# Designing a minibinder for an alcohol dehydrogenase-like domain

The target is a plant protein from Pentapetalae containing an alcohol dehydrogenase-like N-terminal domain. Its site combines exposed strands, neighbouring loops and a short helix.

Target sequence: MAKSPENEHPVKAFGYAAKDTSGHLAPFNFSRRATGEKDVTFKVLYCGICHSDLHSIRNEWGDAMYPQVPGHEIVGVVTEVGSKVTKFKVGDKVGVGTLVGSCGSCDSCKDDFENYCLQFIPTYNSIYHDGTMNYGGYSDIMVADEHFVSSNNGRYH

Starting binder, 86 residues: QRRRRLDPEALAGPGGEPSDEVVAAALSFILEAVDEEDLSVAFDFSDDRVSFRVAGSELDAFLRRVERRPDRPRAVVRVDPDARRQ

This is the structural model for those sequences.
Amino acid sequence: MAKSPENEHPVKAFGYAAKDTSGHLAPFNFSRRATGEKDVTFKVLYCGICHSDLHSIRNEWGDAMYPQVPGHEIVGVVTEVGSKVTKFKVGDKVGVGTLVGSCGSCDSCKDDFENYCLQFIPTYNSIYHDGTMNYGGYSDIMVADEHFVSSNNGRYH
Amino acid sequence: QRRRRLDPEALAGPGGEPSDEVVAAALSFILEAVDEEDLSVAFDFSDDRVSFRVAGSELDAFLRRVERRPDRPRAVVRVDPDARRQ
Repeated sequence: MAKSPENEHPVKAFGYAAKDTSGHLAPFNFSRRATGEKDVTFKVLYCGICHSDLHSIRNEWGDAMYPQVPGHEIVGVVTEVGSKVTKFKVGDKVGVGTLVGSCGSCDSCKDDFENYCLQFIPTYNSIYHDGTMNYGGYSDIMVADEHFVSSNNGRYH
Repeated sequence: QRRRRLDPEALAGPGGEPSDEVVAAALSFILEAVDEEDLSVAFDFSDDRVSFRVAGSELDAFLRRVERRPDRPRAVVRVDPDARRQ
């Protein structure tokens, strides 16, 4: 079992998680990591609801971990940035898609094609670099490395 | 009376905030509808209320799904006329 974010991470968060394969979501109090030096933390304004979220929480691909907070079409407003963050500032409108990590050292990563990295890290139902489970965008806050954060001006106001 | 018509304020009810459990049930219902109908819906955290945005062109299909369910959602539904690219 992955390390528990609730034991490792200090920031309280709230959202909706699947607890089993039923396809049903329940309210879920959980934890997110503090804003690291390369991280952008943002208040979630919107998260798109994708049919793949249902397939994931139903364990249709055989790799589901629970509790699972789905959502990978995330849009919000930046509330905090780490000391080495250069691309974003508090108040910026931003988004996070299907990935929140990669190895950072393979040819694809060096060419900014991280979606082809064989060690890519999905936004949810995955294990992050620190060994904890990733929670997705059906939640009130999100934190992600700035490399996986994009500008989202005006899309969802 | 017809049960196909939804008023966004009627879903929340006067003076009532939906419980977290009601929102979760609505999310679960909408997630199935998105899968079955290929709808464009977003979960809206943008104010003090949890609500859903549905593209205007998809509103009728969404409402037909809600009307058919006895556990119909009680969250606020907002129409976004430009939300086709979700």

The binder's second helix initially lies across target Tyr16, Pro27, Ile49 and Leu54, while its second strand and the following loop pair with the target backbone from Leu45 to Ile49. All structures and outcomes here come from computation, not experiment. Each variant is compared with the baseline, the best design up to that point.

1. With a budget only for improvements, does glutamate in place of binder Leu31 qualify? It doesn't; predicted binding goes down. Leu31, on the second helix, rests against target Ile49, Asp53 and Leu54. The variant has no reliable placement, but a carboxylate probably sits badly between two hydrophobic residues and another acid.

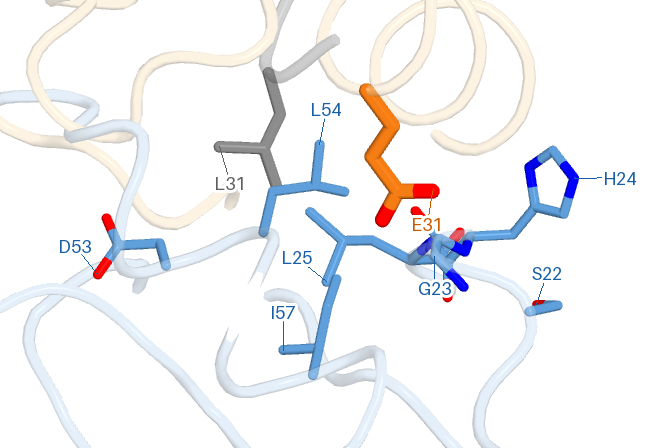
Glutamate in place of Leu31 is overlaid on the earlier pose near target Leu25, Asp53 and Leu54, with the old side chain gray, the new one orange and target residues blue. These views use one predicted model apiece and draw its polar contacts as dashes; some don't hold up in repeat predictions, and the text doesn't count them.

2. Would arginine in place of binder Glu21, histidine in place of Phe43 and leucine in place of Phe45 together compromise the hold? Yes, the predicted hold loosens. In the baseline, Glu21 touches target Pro27, Phe43 covers Tyr16 and Ile49, and Phe45 nestles among Val44, Leu45, Tyr138 and Ser139. The new pose is uncertain. Lost hydrophobic surface is a plausible cause, though no single substitution can be blamed.

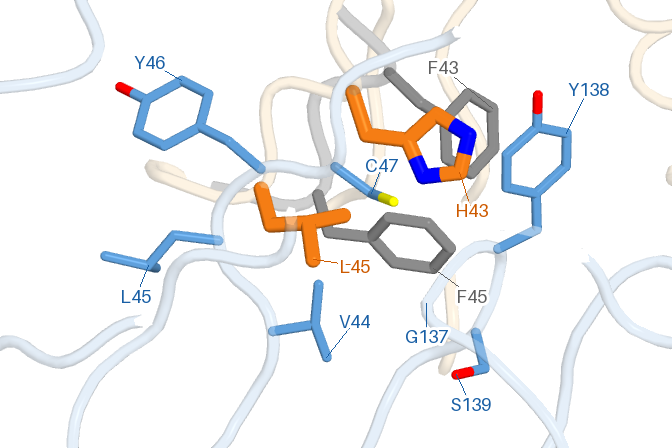
Leucine in place of Phe45 and histidine in place of Phe43 appear with target Val44, Leu45, Cys47 and Tyr138.

3. Is proline in place of binder Phe43 one to keep or cut? Cut; modelled binding worsens. Besides its ring contacts, this strand residue forms a backbone hydrogen bond with target Cys47. Proline lacks an amide hydrogen and distorts strands, so it probably disrupts the pairing, although the variant's pose is too uncertain to show it.

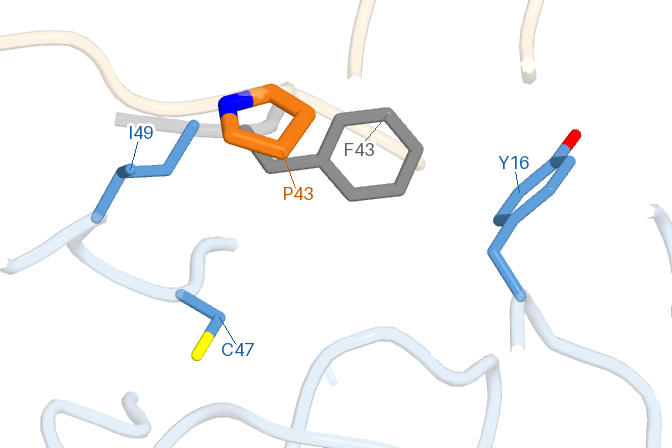
Proline in place of Phe43 is shown with target Tyr16, Cys47 and Ile49.

4. Does proline in place of binder Val50 weaken binding? No, it is predicted to strengthen it. Val50 sits in a loop without lasting target contact. Proline grazes target Tyr16, and binder Phe45 now reaches that tyrosine too. The rigid ring may steady the loop in a useful shape. This variant becomes the baseline.

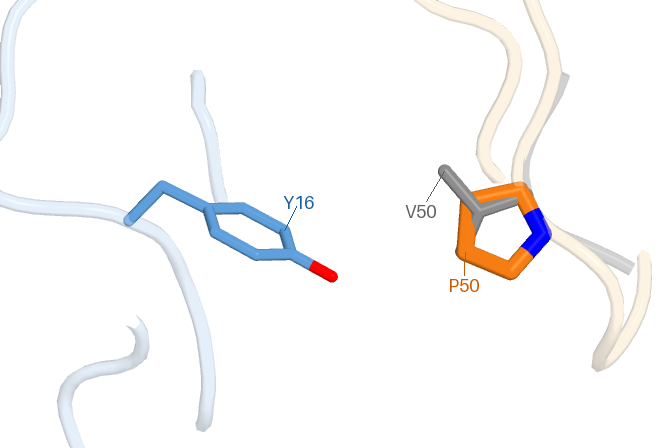
Proline in place of Val50 is shown with target Tyr16.

5. Is it true that isoleucine in place of binder Phe43 impairs recognition? Not true; predicted recognition improves. Isoleucine preserves the backbone bond to target Cys47 and the contact with Ile49, while trading Tyr16 for Tyr138. Being branched and hydrophobic, it may suit both the strand and the available space better. The substitution is carried forward.

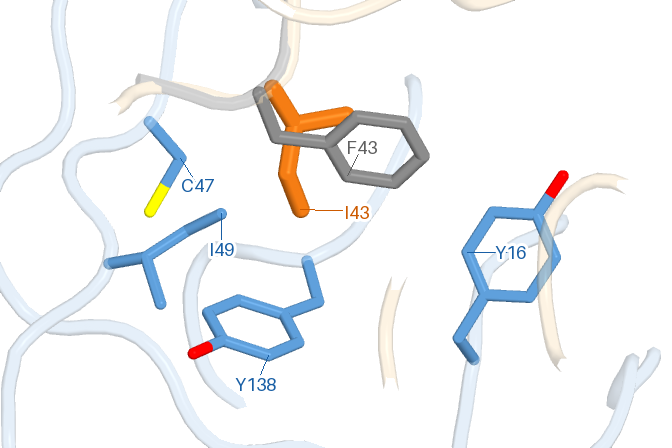
Isoleucine in place of Phe43 is shown with target Tyr16, Cys47, Ile49 and Tyr138.

6. Does binding survive phenylalanine in place of binder Arg3? Yes, and it is computed to improve. Arg3, on the first strand, has no stable partner on the target. Phenylalanine lies against target Tyr156, and binder Val34 gains contact with His51. An aromatic pairing at the rim plausibly extends the interface. The baseline takes on Phe3.

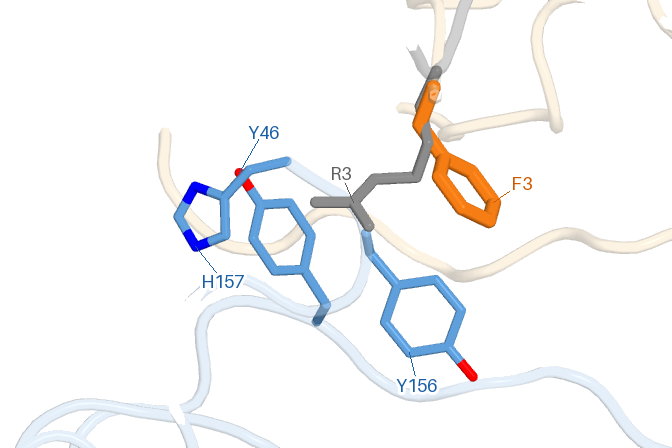
Phenylalanine in place of Arg3 is shown with target Tyr46, Tyr156 and His157.

7. Does arginine in place of binder Ser46 earn a share of the budget? It doesn't; predicted binding is flat. This loop serine only skims target Lys43 through Tyr46. Arginine lies along Leu45 and Tyr46 and hydrogen-bonds to the latter, but the cost of immobilising a long side chain may cancel the gain. Serine stays.

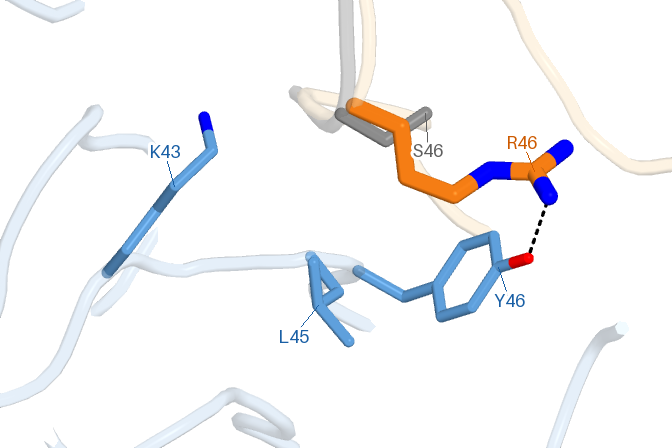
Arginine in place of Ser46 is shown with target Lys43, Leu45 and Tyr46.

8. Would aspartate in place of binder Ala42 loosen the hold? Unlikely; the modelled hold stays about the same. On the pairing strand, alanine touches target Tyr156, whereas aspartate meets Tyr46 and Cys47. Binder Ser28 gains target His24, and Phe3 loses Tyr156. These shifts appear to balance, and the baseline is unchanged.

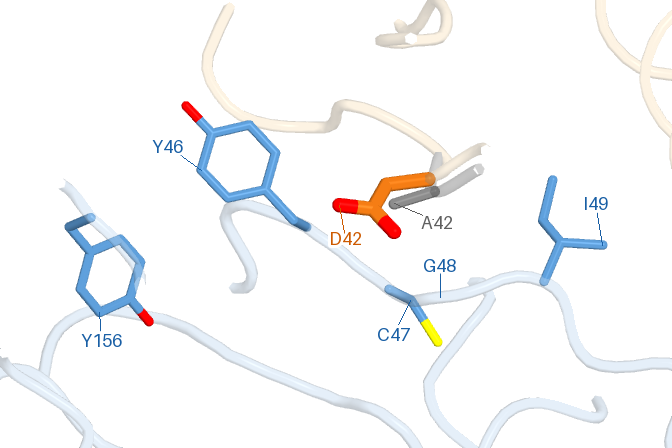
Aspartate in place of Ala42 is shown with target Tyr46, Cys47 and Tyr156.

9. What is the call on lysine in place of binder Asp20, leucine in place of Ala24 and leucine in place of Pro50? Indifferent; predicted binding is level. Lysine gives up Asp20's contacts with target Phe14 and Pro27, Leu24 keeps Tyr16 and Pro27 but loses Ala26, and Leu50 still meets Tyr16. Binder Glu21, Val23 and Leu27 shed contacts, while Ser28 and Leu31 gain them at target His24 and Leu25. The helix seems to resettle without net benefit, and none of the three is adopted.

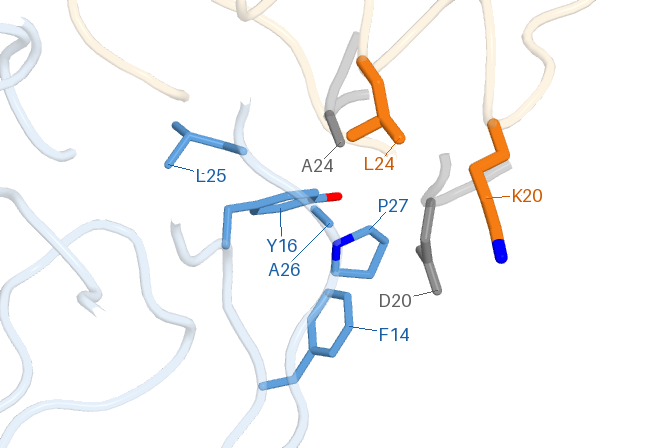
Leucine in place of Ala24 and lysine in place of Asp20 appear with target Phe14, Tyr16, Ala26 and Pro27.

10. Does tyrosine in place of binder Ser46 weaken binding? Yes, according to the prediction. The ring only brushes target Lys43 and Leu45, dropping serine's light contacts with Val44 and Tyr46, and binder Leu31 loses target Ile49. Since arginine is tolerated here, the trouble may be rigid bulk more than size alone. Serine remains.

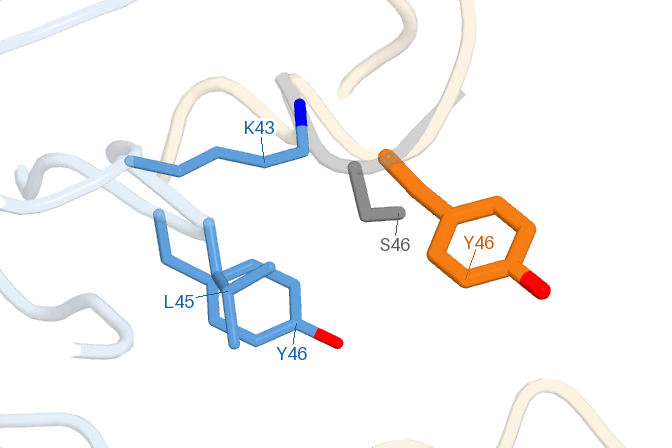
Tyrosine in place of Ser46 is shown with target Lys43, Leu45 and Tyr46.

11. Is it fair to say that glutamate in place of binder Arg4, valine in place of Leu11 and proline in place of Arg72 impair recognition? No; modelled recognition improves. These positions, in the first strand, the first helix and a loop, have no steady target contact before or after. The contacts therefore offer no explanation, and credit cannot be divided. All three enter the baseline.

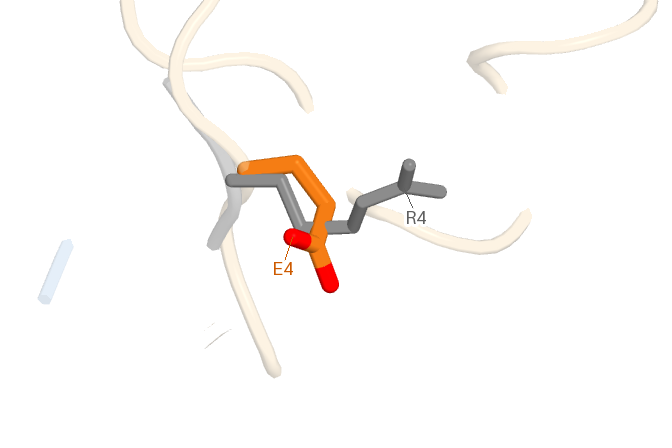
Glutamate in place of Arg4 is shown with no target residue close enough to draw.

12. Does binding come through threonine in place of binder Ser46 intact? Yes, predicted binding is essentially unchanged. In the present baseline, serine touches target Leu45 and shares a backbone hydrogen bond with it. Threonine, larger by a methyl group, contacts Leu45 and Tyr46 without that bond, and binder Phe45 loses target Tyr16. The exchange looks even, so it is not adopted.

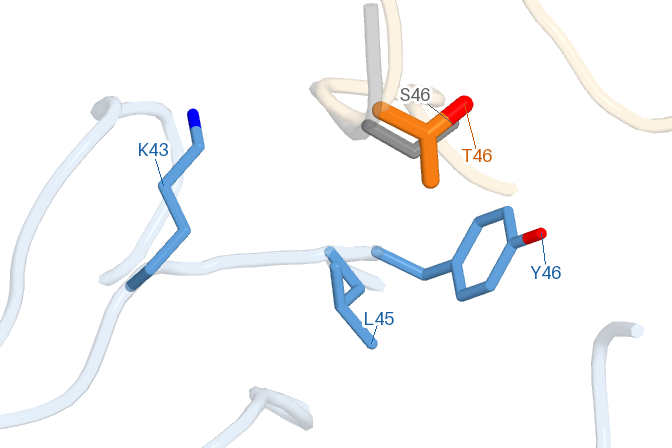
Threonine in place of Ser46 is shown with target Lys43, Leu45 and Tyr46.

13. Are valine in place of binder Ala12, isoleucine in place of Phe29 and glutamate in place of Gly56 worth funding together? They aren't; computed binding goes down. Each sits in a different helix, and none steadily touches the target in either form. Yet binder Phe3 loses target Tyr156, Arg53 loses its hydrogen bond to that residue's backbone, and Val34 loses His51, suggesting an indirect effect. The set is dropped.

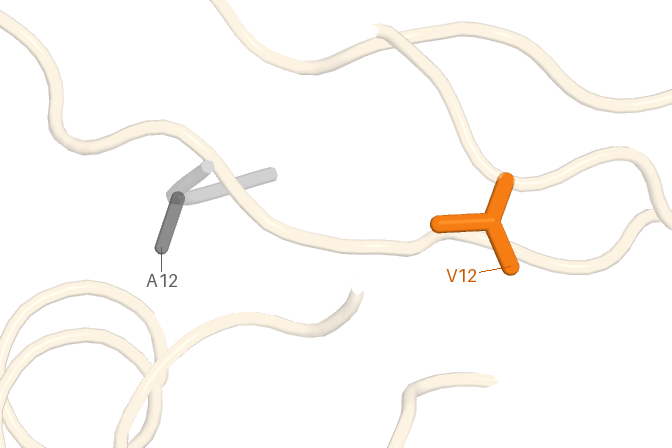
Valine in place of Ala12 is shown with the old binder overlaid on the new pose and no target residue within drawing range.

14. Would glutamate in place of binder Gly56, on its own, compromise the hold? Yes, the predicted hold is far weaker. This third-helix position still makes no lasting target contact, but the same links to target Tyr156 and His51 disappear, so this substitution is enough to remove them. Glycine may allow a tight fit or backbone shape that glutamate cannot, and it is retained.

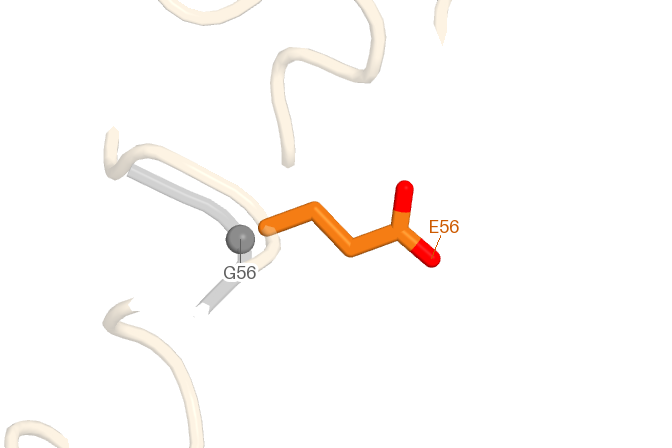
Glutamate in place of Gly56 is shown with no target residue near enough to include.

15. Should alanine in place of binder Glu67 be kept or cut? It hardly matters; modelled binding is flat. Neither residue engages the target from this spot on the third helix, and both suit helices, which may explain the tolerance. The baseline keeps glutamate.

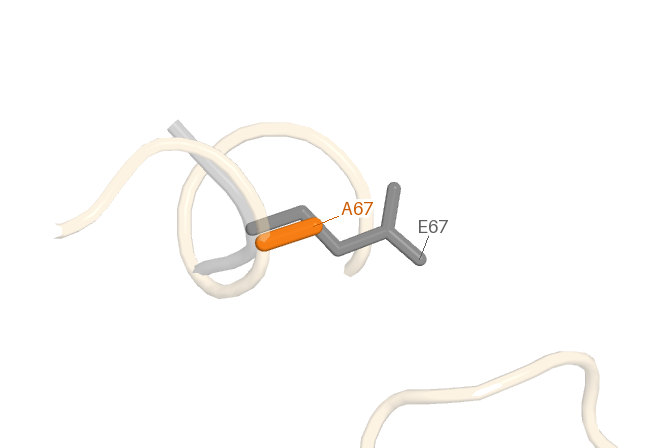
Alanine in place of Glu67 is shown without target residues, as none lies close enough.

16. Does asparagine in place of binder Ser28 weaken binding? No, predicted binding looks unaffected. From the second helix, serine hydrogen-bonds to the backbone of target Leu25. Asparagine keeps that bond, leans on Leu25 and adds a bond to His24, while binder Leu31 loses target Asp53. The extra bond may merely replace one to water. Serine stays.

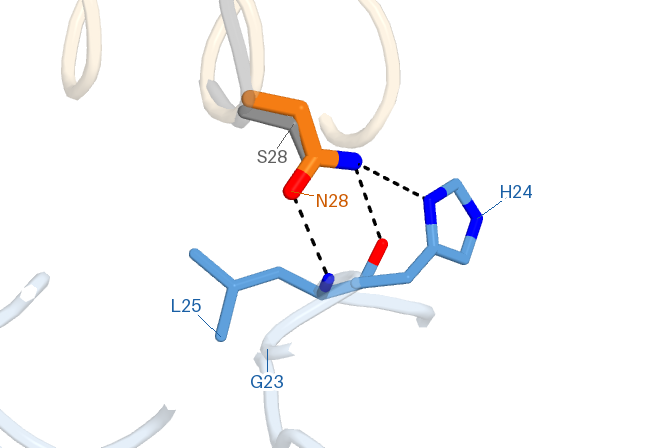
Asparagine in place of Ser28 is shown with target Gly23, His24 and Leu25.

The best design overall is variant 11, which carries Phe3, Glu4, Val11, Ile43, Pro50 and Pro72. It has a confidently modelled interface and is predicted to bind far better than the starting binder.

Final sequence: QRFERLDPEAVAGPGGEPSDEVVAAALSFILEAVDEEDLSVAIDFSDDRPSFRVAGSELDAFLRRVERRPDPPRAVVRVDPDARRQ

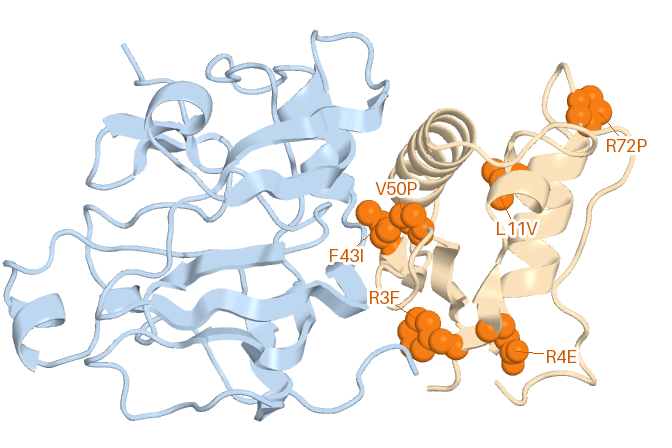
The whole final complex shows the target in pale blue, the binder in pale orange and side chains that differ from the start as orange spheres.

For this target, the predictions favor a hydrophobic helix face beside a paired strand. Binder Leu27, Leu31, Val34 and Ile43 surround target Ile49, while Phe45 lies against Tyr16 and Tyr138. Backbone bonds from binder Val41, Ile43, Phe45 and Ser46 run along the target's edge. Polar links flank this core: binder Ser28 to target Leu25, Glu32 to Arg58, Asp35 to His55 and Arg53 to Tyr156. Many of these contacts are never tested individually.

On the binder, the predictions favor leucine at 31, a branched hydrophobic residue at 43, an aromatic ring at 3, proline over valine at 50 and glycine at 56. Positions 28, 42, 46 and 67 tolerate some change without gain. The substitutions to avoid are glutamate at 31, proline at 43, tyrosine at 46 and glutamate at 56, even though that last position lies outside the interface.